The target was a CarD family transcriptional regulator from Anaerotignum.

Target sequence: MYRKDQLVFYGNTGVCRVADVAPLPQQKDGRLYYTLIPLFSPFSETIHVSVSTRAFMRPVISAAEAKSYLDNISHISAEPFRSRDHKETANHYSEMLNTHDCMQYLQLMKSLYQKIEENARVGKHISQTEQRYLKQAECLLYGELAAALGKEPGEIRTEVQQRFAEEKQLA

Starting minibinder: MSELEIIKKAMKEFLEKMKELRKQGMNAEEFKRDYKEFIKELRKFGFSDEFEEELNQFRFNVFFLIVDIESLEKRLRRRRR

Modelled complex:
């Protein structure tokens, strides 16, 4: 049971604050509901979910865990994913996002940054589908790291991108 | 038609309408406003586990659409400068 004012990671919405844990008057089912406020969503939406929801929820990672991810970015193994089947490509990235795991988000991002660089050498871009998944992973990861470290997502974005750029220079 | 089927159809129609309005020049702020109004209407159906699952998938699809809109806005600003 999550508590009022606790930060949680909710599905593919990302970091939310638990604003309330109470029955909803408009729901005559006697069930307890979380009222979730997304912190970094592009939409200003209040979310209401049953405390027994099957949707993915977990606590936001600790500051120590967030720092560990940042310090170990260079050790993350990632390879560009290449397939002629657009459905296979979409399924690949969807599976990574649906783990709801920071390491998977970092692997997705690193893989696509490398693919962007490789494609640029031959005058190509990554697909629109790949751009969408990259943006989603970035939003989810930057938001969670920002929440865990008490920083702004923009500060986290800058640090993550700098660390990827530094790794590329050493490769 | 069940309530879930009504909701799924409405979500599909919303996405198709927004894709069409994007082609006509809808910006990110207009999209966010229309989304908020649409969610208010969906809230009238209450909350069930099945509805929550559909709504989460819908939010995922909406996120992809807003990414596309914001990317287009960036390209248009660069061309004007």
């Amino acid at each position: 049971m999550y508590r009022k004012d606790q930060l949680v990671f909710y599905g593919n919405t990302g970091v939310c604050r638990v604003a309330d844990v109470a029955p909803l008057p408009q729901q005559k089912d006697g069930r307890l509901y979380y009222t979730l406020i997304p912190l970094f969503s592009p939409f200003s939406e209040t979310i209401h979910v049953s405390v027994s929801t099957r949707a993915f929820m977990r606590p936001v990672i600790s500051a120590a865990e967030a720092k560990s991810y940042l310090d170990n970015i260079s050790h993350i193994s990632a390879e560009p994913f290449r397939s002629r089947d657009h459905k296979e490509t979409a399924n690949h990235y969807s599976e990574m996002l649906n783990t709801h795991d920071c390491m998977q988000y970092l692997q997705l991002m690193k893989s696509l940054y490398q693919k962007i660089e490789e494609n640029a050498r031959v005058g190509k871009h990554i697909s629109q589908t790949e751009q969408r998944y990259l943006k989603q992973a970035e939003c989810l990861l930057y938001g969670e790291l920002a929440a865990a470290l008490g920083k702004e997502p923009g500060e986290i974005r800058t640090e993550v991108q700098q660390r990827f750029a530094e790794e590329k220079q050493l490769a | 038609m069940s309530e879930l089927e009504i909701i799924k159809k409405a979500m599909k129609e919303f996405l198709e309408k927004m894709k069409e309005l994007r082609k006509q020049g809808m910006n990110a702020e207009e999209f966010k406003r229309d989304y908020k109004e649409f969610i208010k209407e969906l809230r009238k159906f209450g909350f069930s586990d099945e509805f929550e699952e559909e709504l989460n998938q819908f939010r995922f699809n909406v996120f992809f659409l807003i990414v596309d809109i914001e990317s287009l806005e960036k390209r248009l600003r660069r061309r004007r400068r």

Nothing here was measured experimentally; both the structures and the binding effects were computational predictions.

The first trial was Arg59Glu, in the binder's third helix. Arg59 lay against target Glu45 and Ile47 and formed a salt bridge with Glu45. Predicted binding was much weaker, and no reliable pose emerged. The change probably replaced an attraction with repulsion between two carboxylates.

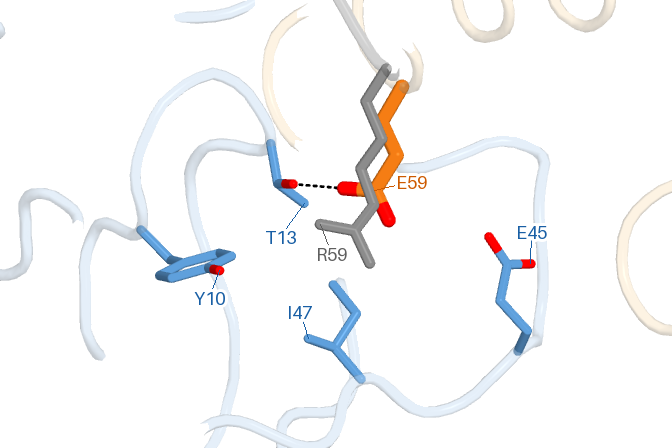
Arg59Glu with target Tyr10, Thr13, Glu45 and Ile47, showing the old side chain in gray, the new one in orange and the target's residues in blue. These views use one predicted model apiece and draw its polar contacts as dashes; a bond that most other predictions lack is treated as absent in the text.

Next came Arg22Asp in helix 1, where the arginine had no consistent contact with the target. The change was predicted to weaken binding. Asp22 made no lasting contact either, but binder Ile39 and Arg43 both lost their interactions with target Glu45. The effect may have been indirect, since the contacts at position 22 did not explain it.

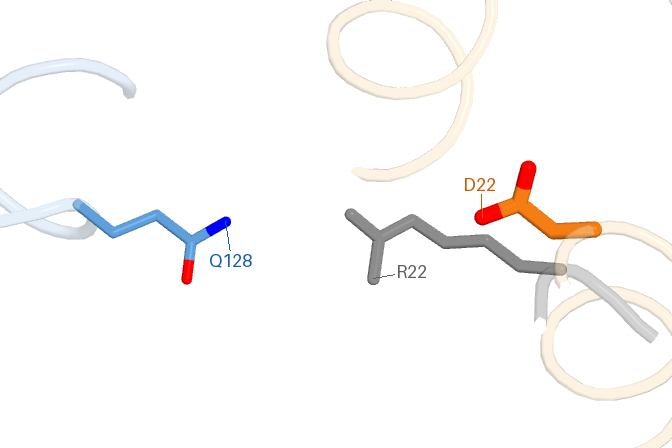
Arg22Asp shown with target Gln128.

Tyr35Gln changed a helix 2 residue that rested on target Phe43 and Glu45 and hydrogen-bonded to the latter. Predicted binding became far weaker, and the binder could not be placed with confidence. Glutamine can form hydrogen bonds, but it probably could not match the tyrosine's reach or its broad aromatic surface.

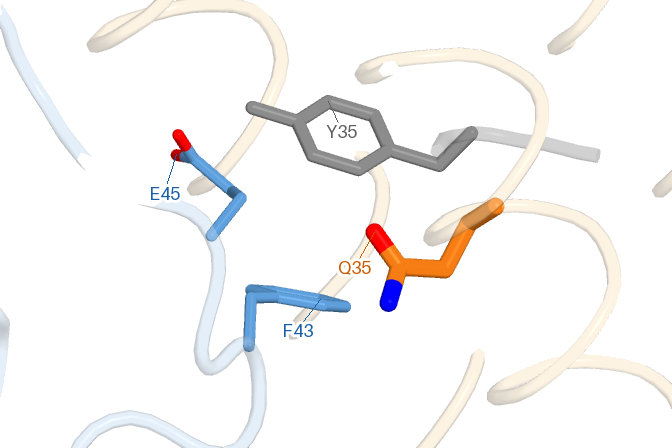
Tyr35Gln beside target Phe43 and Glu45.

Arg43Ile + Glu52Ile altered two polar sites. In helix 2, Arg43 formed a salt bridge with target Glu45 and a hydrogen bond to the backbone of Thr46. In helix 3, Glu52 hydrogen-bonded to target Tyr10 and Thr53 and touched Val49. The pair gave weaker predicted binding. Ile43 only grazed target Gln26, while Ile52 brushed Tyr10, His48 and Val49. Hydrogen bonds had apparently been traded for very little packing, though neither change could be blamed alone.

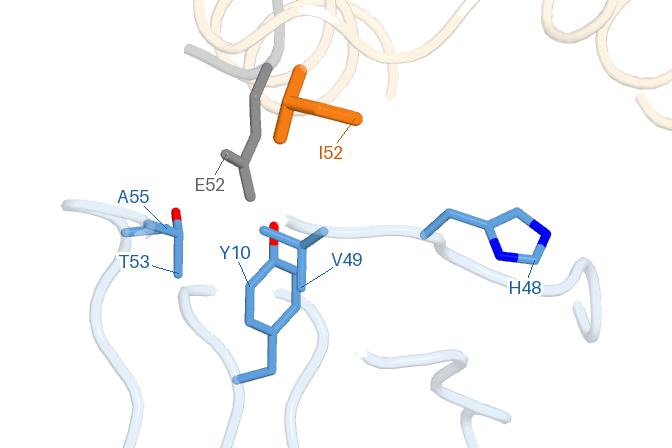
Glu52Ile among target Tyr10, His48, Val49, Thr53 and Ala55.

Phe64Thr removed a helix 3 ring that sat against target Arg132 and Tyr133. Predicted binding was weaker. Thr64 reached only Arg132, and binder Ile39, Arg43 and Glu52 lost contacts elsewhere. Threonine was likely too small to cover this patch, and its beta-branched shape is also less favorable in a helix.

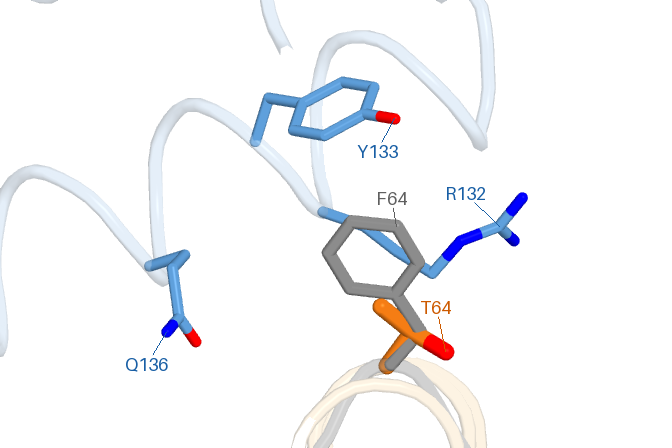
Phe64Thr with target Arg132, Tyr133 and Gln136.

Arg43Gln revisited the arginine that linked helix 2 to target Glu45 and the Thr46 backbone. It was predicted to strengthen binding greatly, and this variant replaced the starting design as the running best. Gln43 kept the backbone hydrogen bond, although the salt bridge disappeared, as did binder Ile39's contact with Glu45. A shorter, neutral hydrogen-bond donor may have fitted better here, with binder Arg59 already supplying a charged partner for Glu45.

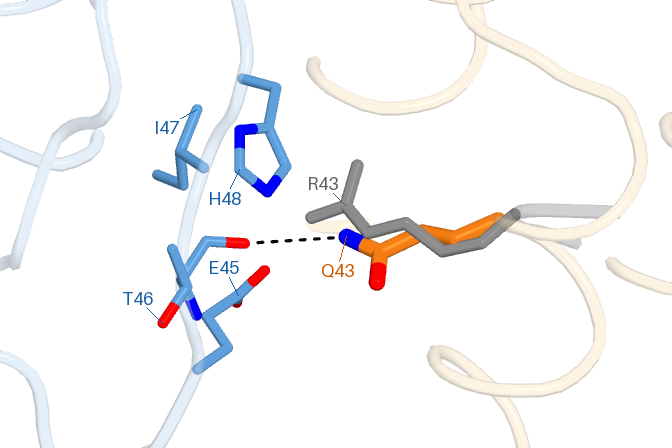
Arg43Gln alongside target Glu45, Thr46, Ile47 and His48.

With Gln43 carried forward, Phe63Tyr added a hydroxyl to a helix 3 ring nestled among target Pro42, Lys135, Gln136 and Cys139. Predicted binding was much weaker than for the running best. Tyr63 retained only Pro42 and Cys139, suggesting that the site could not take the extra polar group without disturbing the ring's fit.

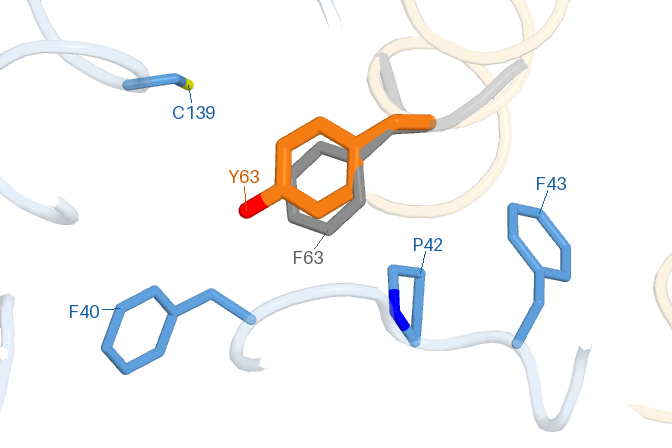
Phe63Tyr with target Phe40, Pro42, Phe43 and Cys139, with the previous binder superimposed on the new pose.

Tyr35His + Glu52Met replaced the tyrosine on target Phe43 and Glu45, along with the glutamate that met target Tyr10, Val49 and Thr53. Together they were predicted to weaken binding sharply, leaving no trustworthy pose. Histidine's smaller ring and methionine's inability to reproduce the carboxylate's hydrogen bonds could both have contributed.

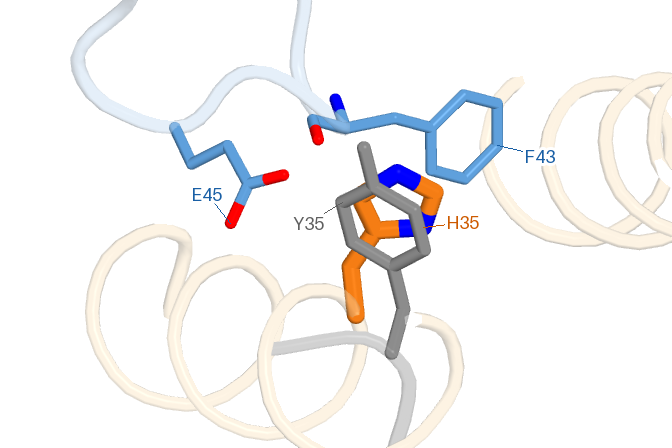
Tyr35His next to target Phe43 and Glu45.

In Tyr35Phe + Asp68Tyr, the first change removed the hydroxyl from the residue hydrogen-bonded to target Glu45. The second replaced a helix 3 aspartate that hydrogen-bonded to target Gln128 and paired with the charge of Arg132. Predicted binding was far weaker, and the complex could not be modelled reliably. Lost polar interactions or the bulk of Tyr68 might have been responsible, so the trial did not isolate the value of the Tyr35 hydroxyl.

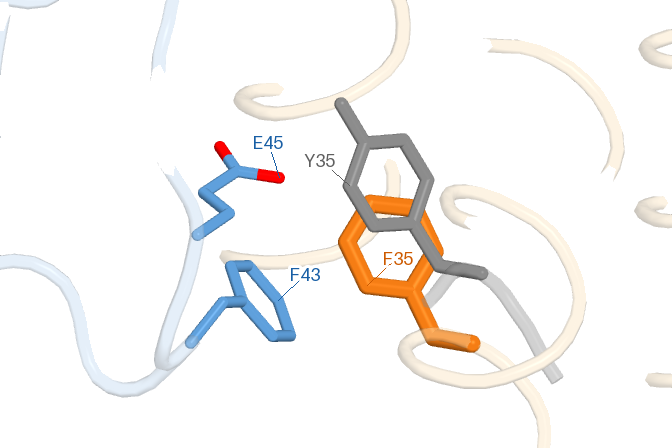
Tyr35Phe with target Phe43 and Glu45.

Glu53Asp + Phe63Leu changed two helix 3 residues. Glu53 made only glancing contact with target Arg54 in the running best, whereas Phe63 occupied the site between target Pro42, Lys135, Gln136 and Cys139. The result was much weaker predicted binding, with no dependable pose. Leucine may have filled that site poorly, but a contribution from Asp53 could not be excluded.

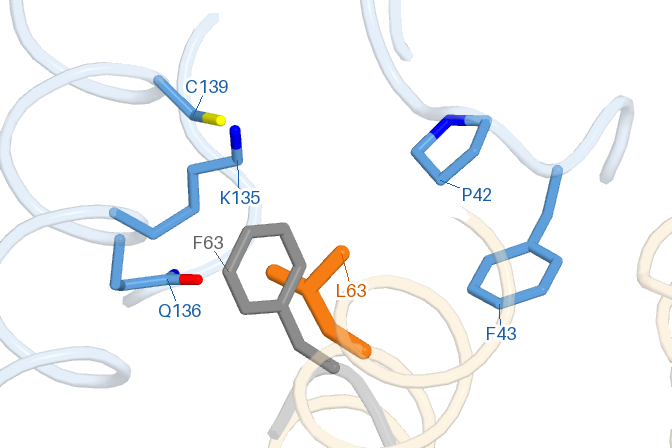
Phe63Leu among target Pro42, Phe43, Lys135, Gln136 and Cys139.

Val67Trp enlarged a helix 3 side chain that leaned on target Arg132 and Lys135. This was predicted to weaken binding greatly. No convincing pose was found, plausibly because the indole was too large for the space that valine had occupied.

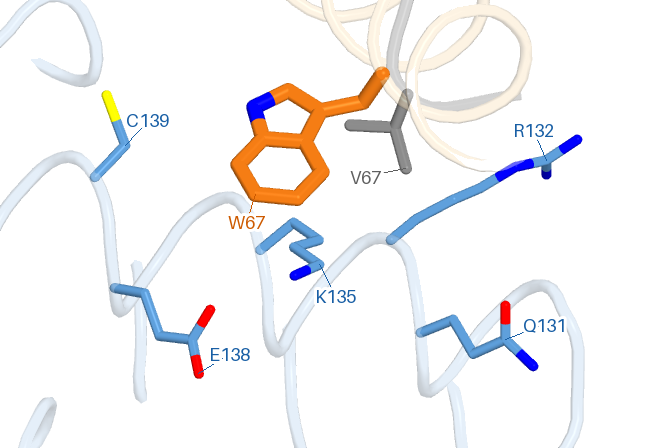
Val67Trp overlaid on the earlier design's pose, with target Gln131, Arg132, Lys135, Glu138 and Cys139.

Phe63Tyr + Val67Ile changed neighbors one helical turn apart, both of which touched target Lys135. Predicted binding came out much weaker. Tyr63 contacted target Pro42, Gln136 and Cys139 but not Lys135, while Ile67 kept Lys135 and lost Arg132. Binder Gln43 also lost its hydrogen bond to target Thr46. Phe63Tyr had been costly by itself, so it was the likelier cause, and isoleucine did not rescue it.

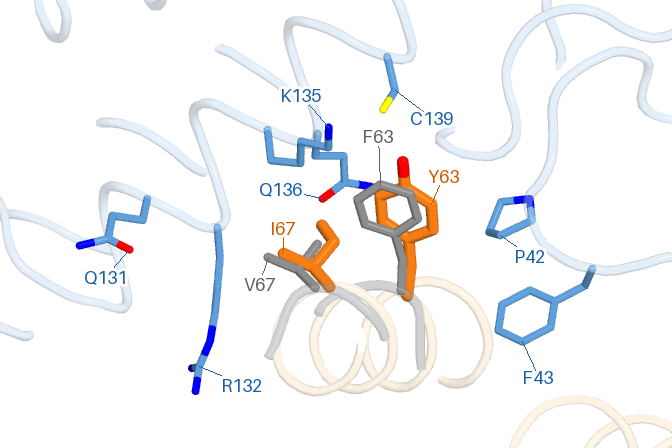
Phe63Tyr + Val67Ile with target Pro42, Phe43, Gln131, Arg132, Lys135, Gln136 and Cys139.

Lys36Glu + Phe47Ile involved helix 2 and the following loop. Lys36 scarcely reached target Ser44. Phe47 lay against target Leu24, Gln26, Gln27 and His48, and its backbone hydrogen-bonded to Gln27. Predicted binding was stronger, and both changes joined Gln43 in the running best. Glu36 now rested on target Ser44 and hydrogen-bonded to its backbone. Binder Ile47 preserved the bond to Gln27 and settled against target Gln27, Tyr33 and His48, while binder Asp49 gained contact with target Arg54. The benefit could have come from the new hydrogen bond, the repacked loop or both.

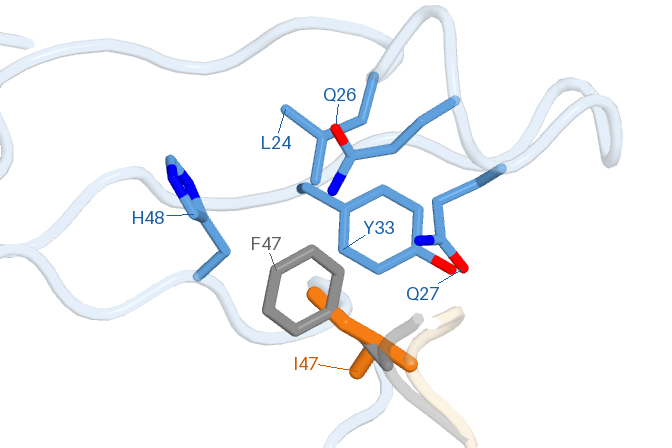
Phe47Ile among target Leu24, Gln26, Gln27, Tyr33 and His48.

Phe31Val + Tyr35Arg replaced two helix 2 rings that contacted target Phe43, with Tyr35 also bonding to Glu45. The combination was predicted to weaken binding substantially. Val31 had no stable contact, Arg35 formed a salt bridge with Glu45, and the binder shifted. Binder Lys32 left target Pro42 and Phe43, while binder Ile39 and Asp49 picked up target Glu45 and Thr53, respectively. These gains apparently could not make up for the packing lost around Phe43.

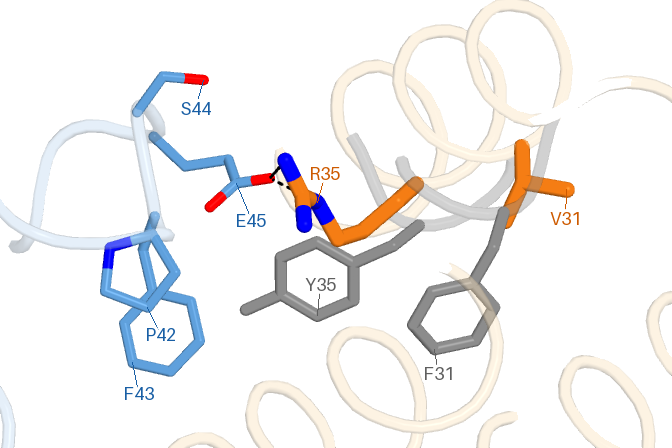
Phe31Val + Tyr35Arg beside target Pro42, Phe43, Ser44 and Glu45.

Lys32Glu reversed the charge of a helix 2 residue lying across target Pro42 and Phe43. Predicted binding was far weaker. Glu32 held on to Phe43, but both it and binder Phe63 lost Pro42. Lysine's long hydrocarbon stem probably helped cover this loop, and another negative charge in the vicinity of target Glu45 may also have been unfavorable.

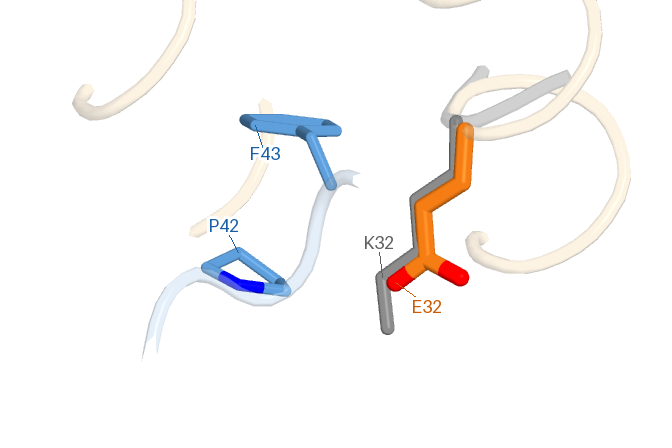
Lys32Glu with target Pro42 and Phe43.

The best design overall carried Lys36Glu + Arg43Gln + Phe47Ile. Its interface was modelled with confidence, and its predicted binding was much stronger than that of the starting design.

Final sequence: MSELEIIKKAMKEFLEKMKELRKQGMNAEEFKRDYEEFIKELQKFGISDEFEEELNQFRFNVFFLIVDIESLEKRLRRRRR

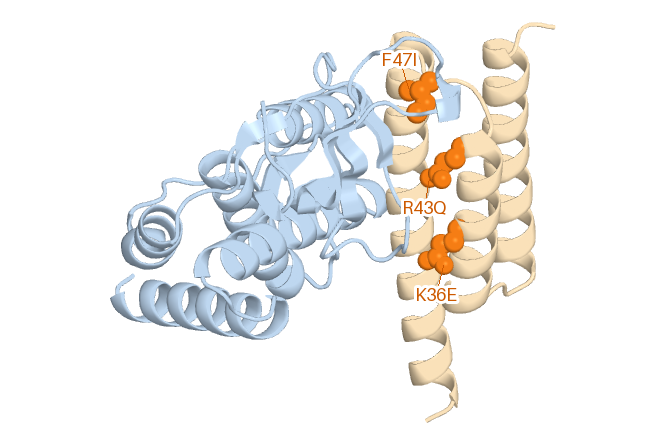
The final complex, with the target in pale blue, the binder in pale orange and the side chains changed by Lys36Glu + Arg43Gln + Phe47Ile as orange spheres.

The predictions favored a binder that enclosed the target loop from Pro42 to Glu45. Binder Phe31, Lys32, Tyr35, Val62 and Ile66 supplied aromatic and aliphatic surface around target Phe43, while Tyr35 and the positively charged Arg59 engaged Glu45. Against the target helix spanning Arg132 to Cys139, the preferred binder residues were phenylalanines at 63 and 64 and a compact valine at 67.

Elsewhere on the binder, the predictions favored a neutral hydrogen-bonding glutamine at 43 and, tested only as a pair, glutamate at 36 with isoleucine at 47. The polar contacts of Glu52 and Asp68 looked worth keeping, although neither was changed alone. The changes to avoid were charge reversal at 22, 32 or 59, replacement of Tyr35, a hydroxyl on the ring at 63, a small side chain at 64 and a bulky one at 67.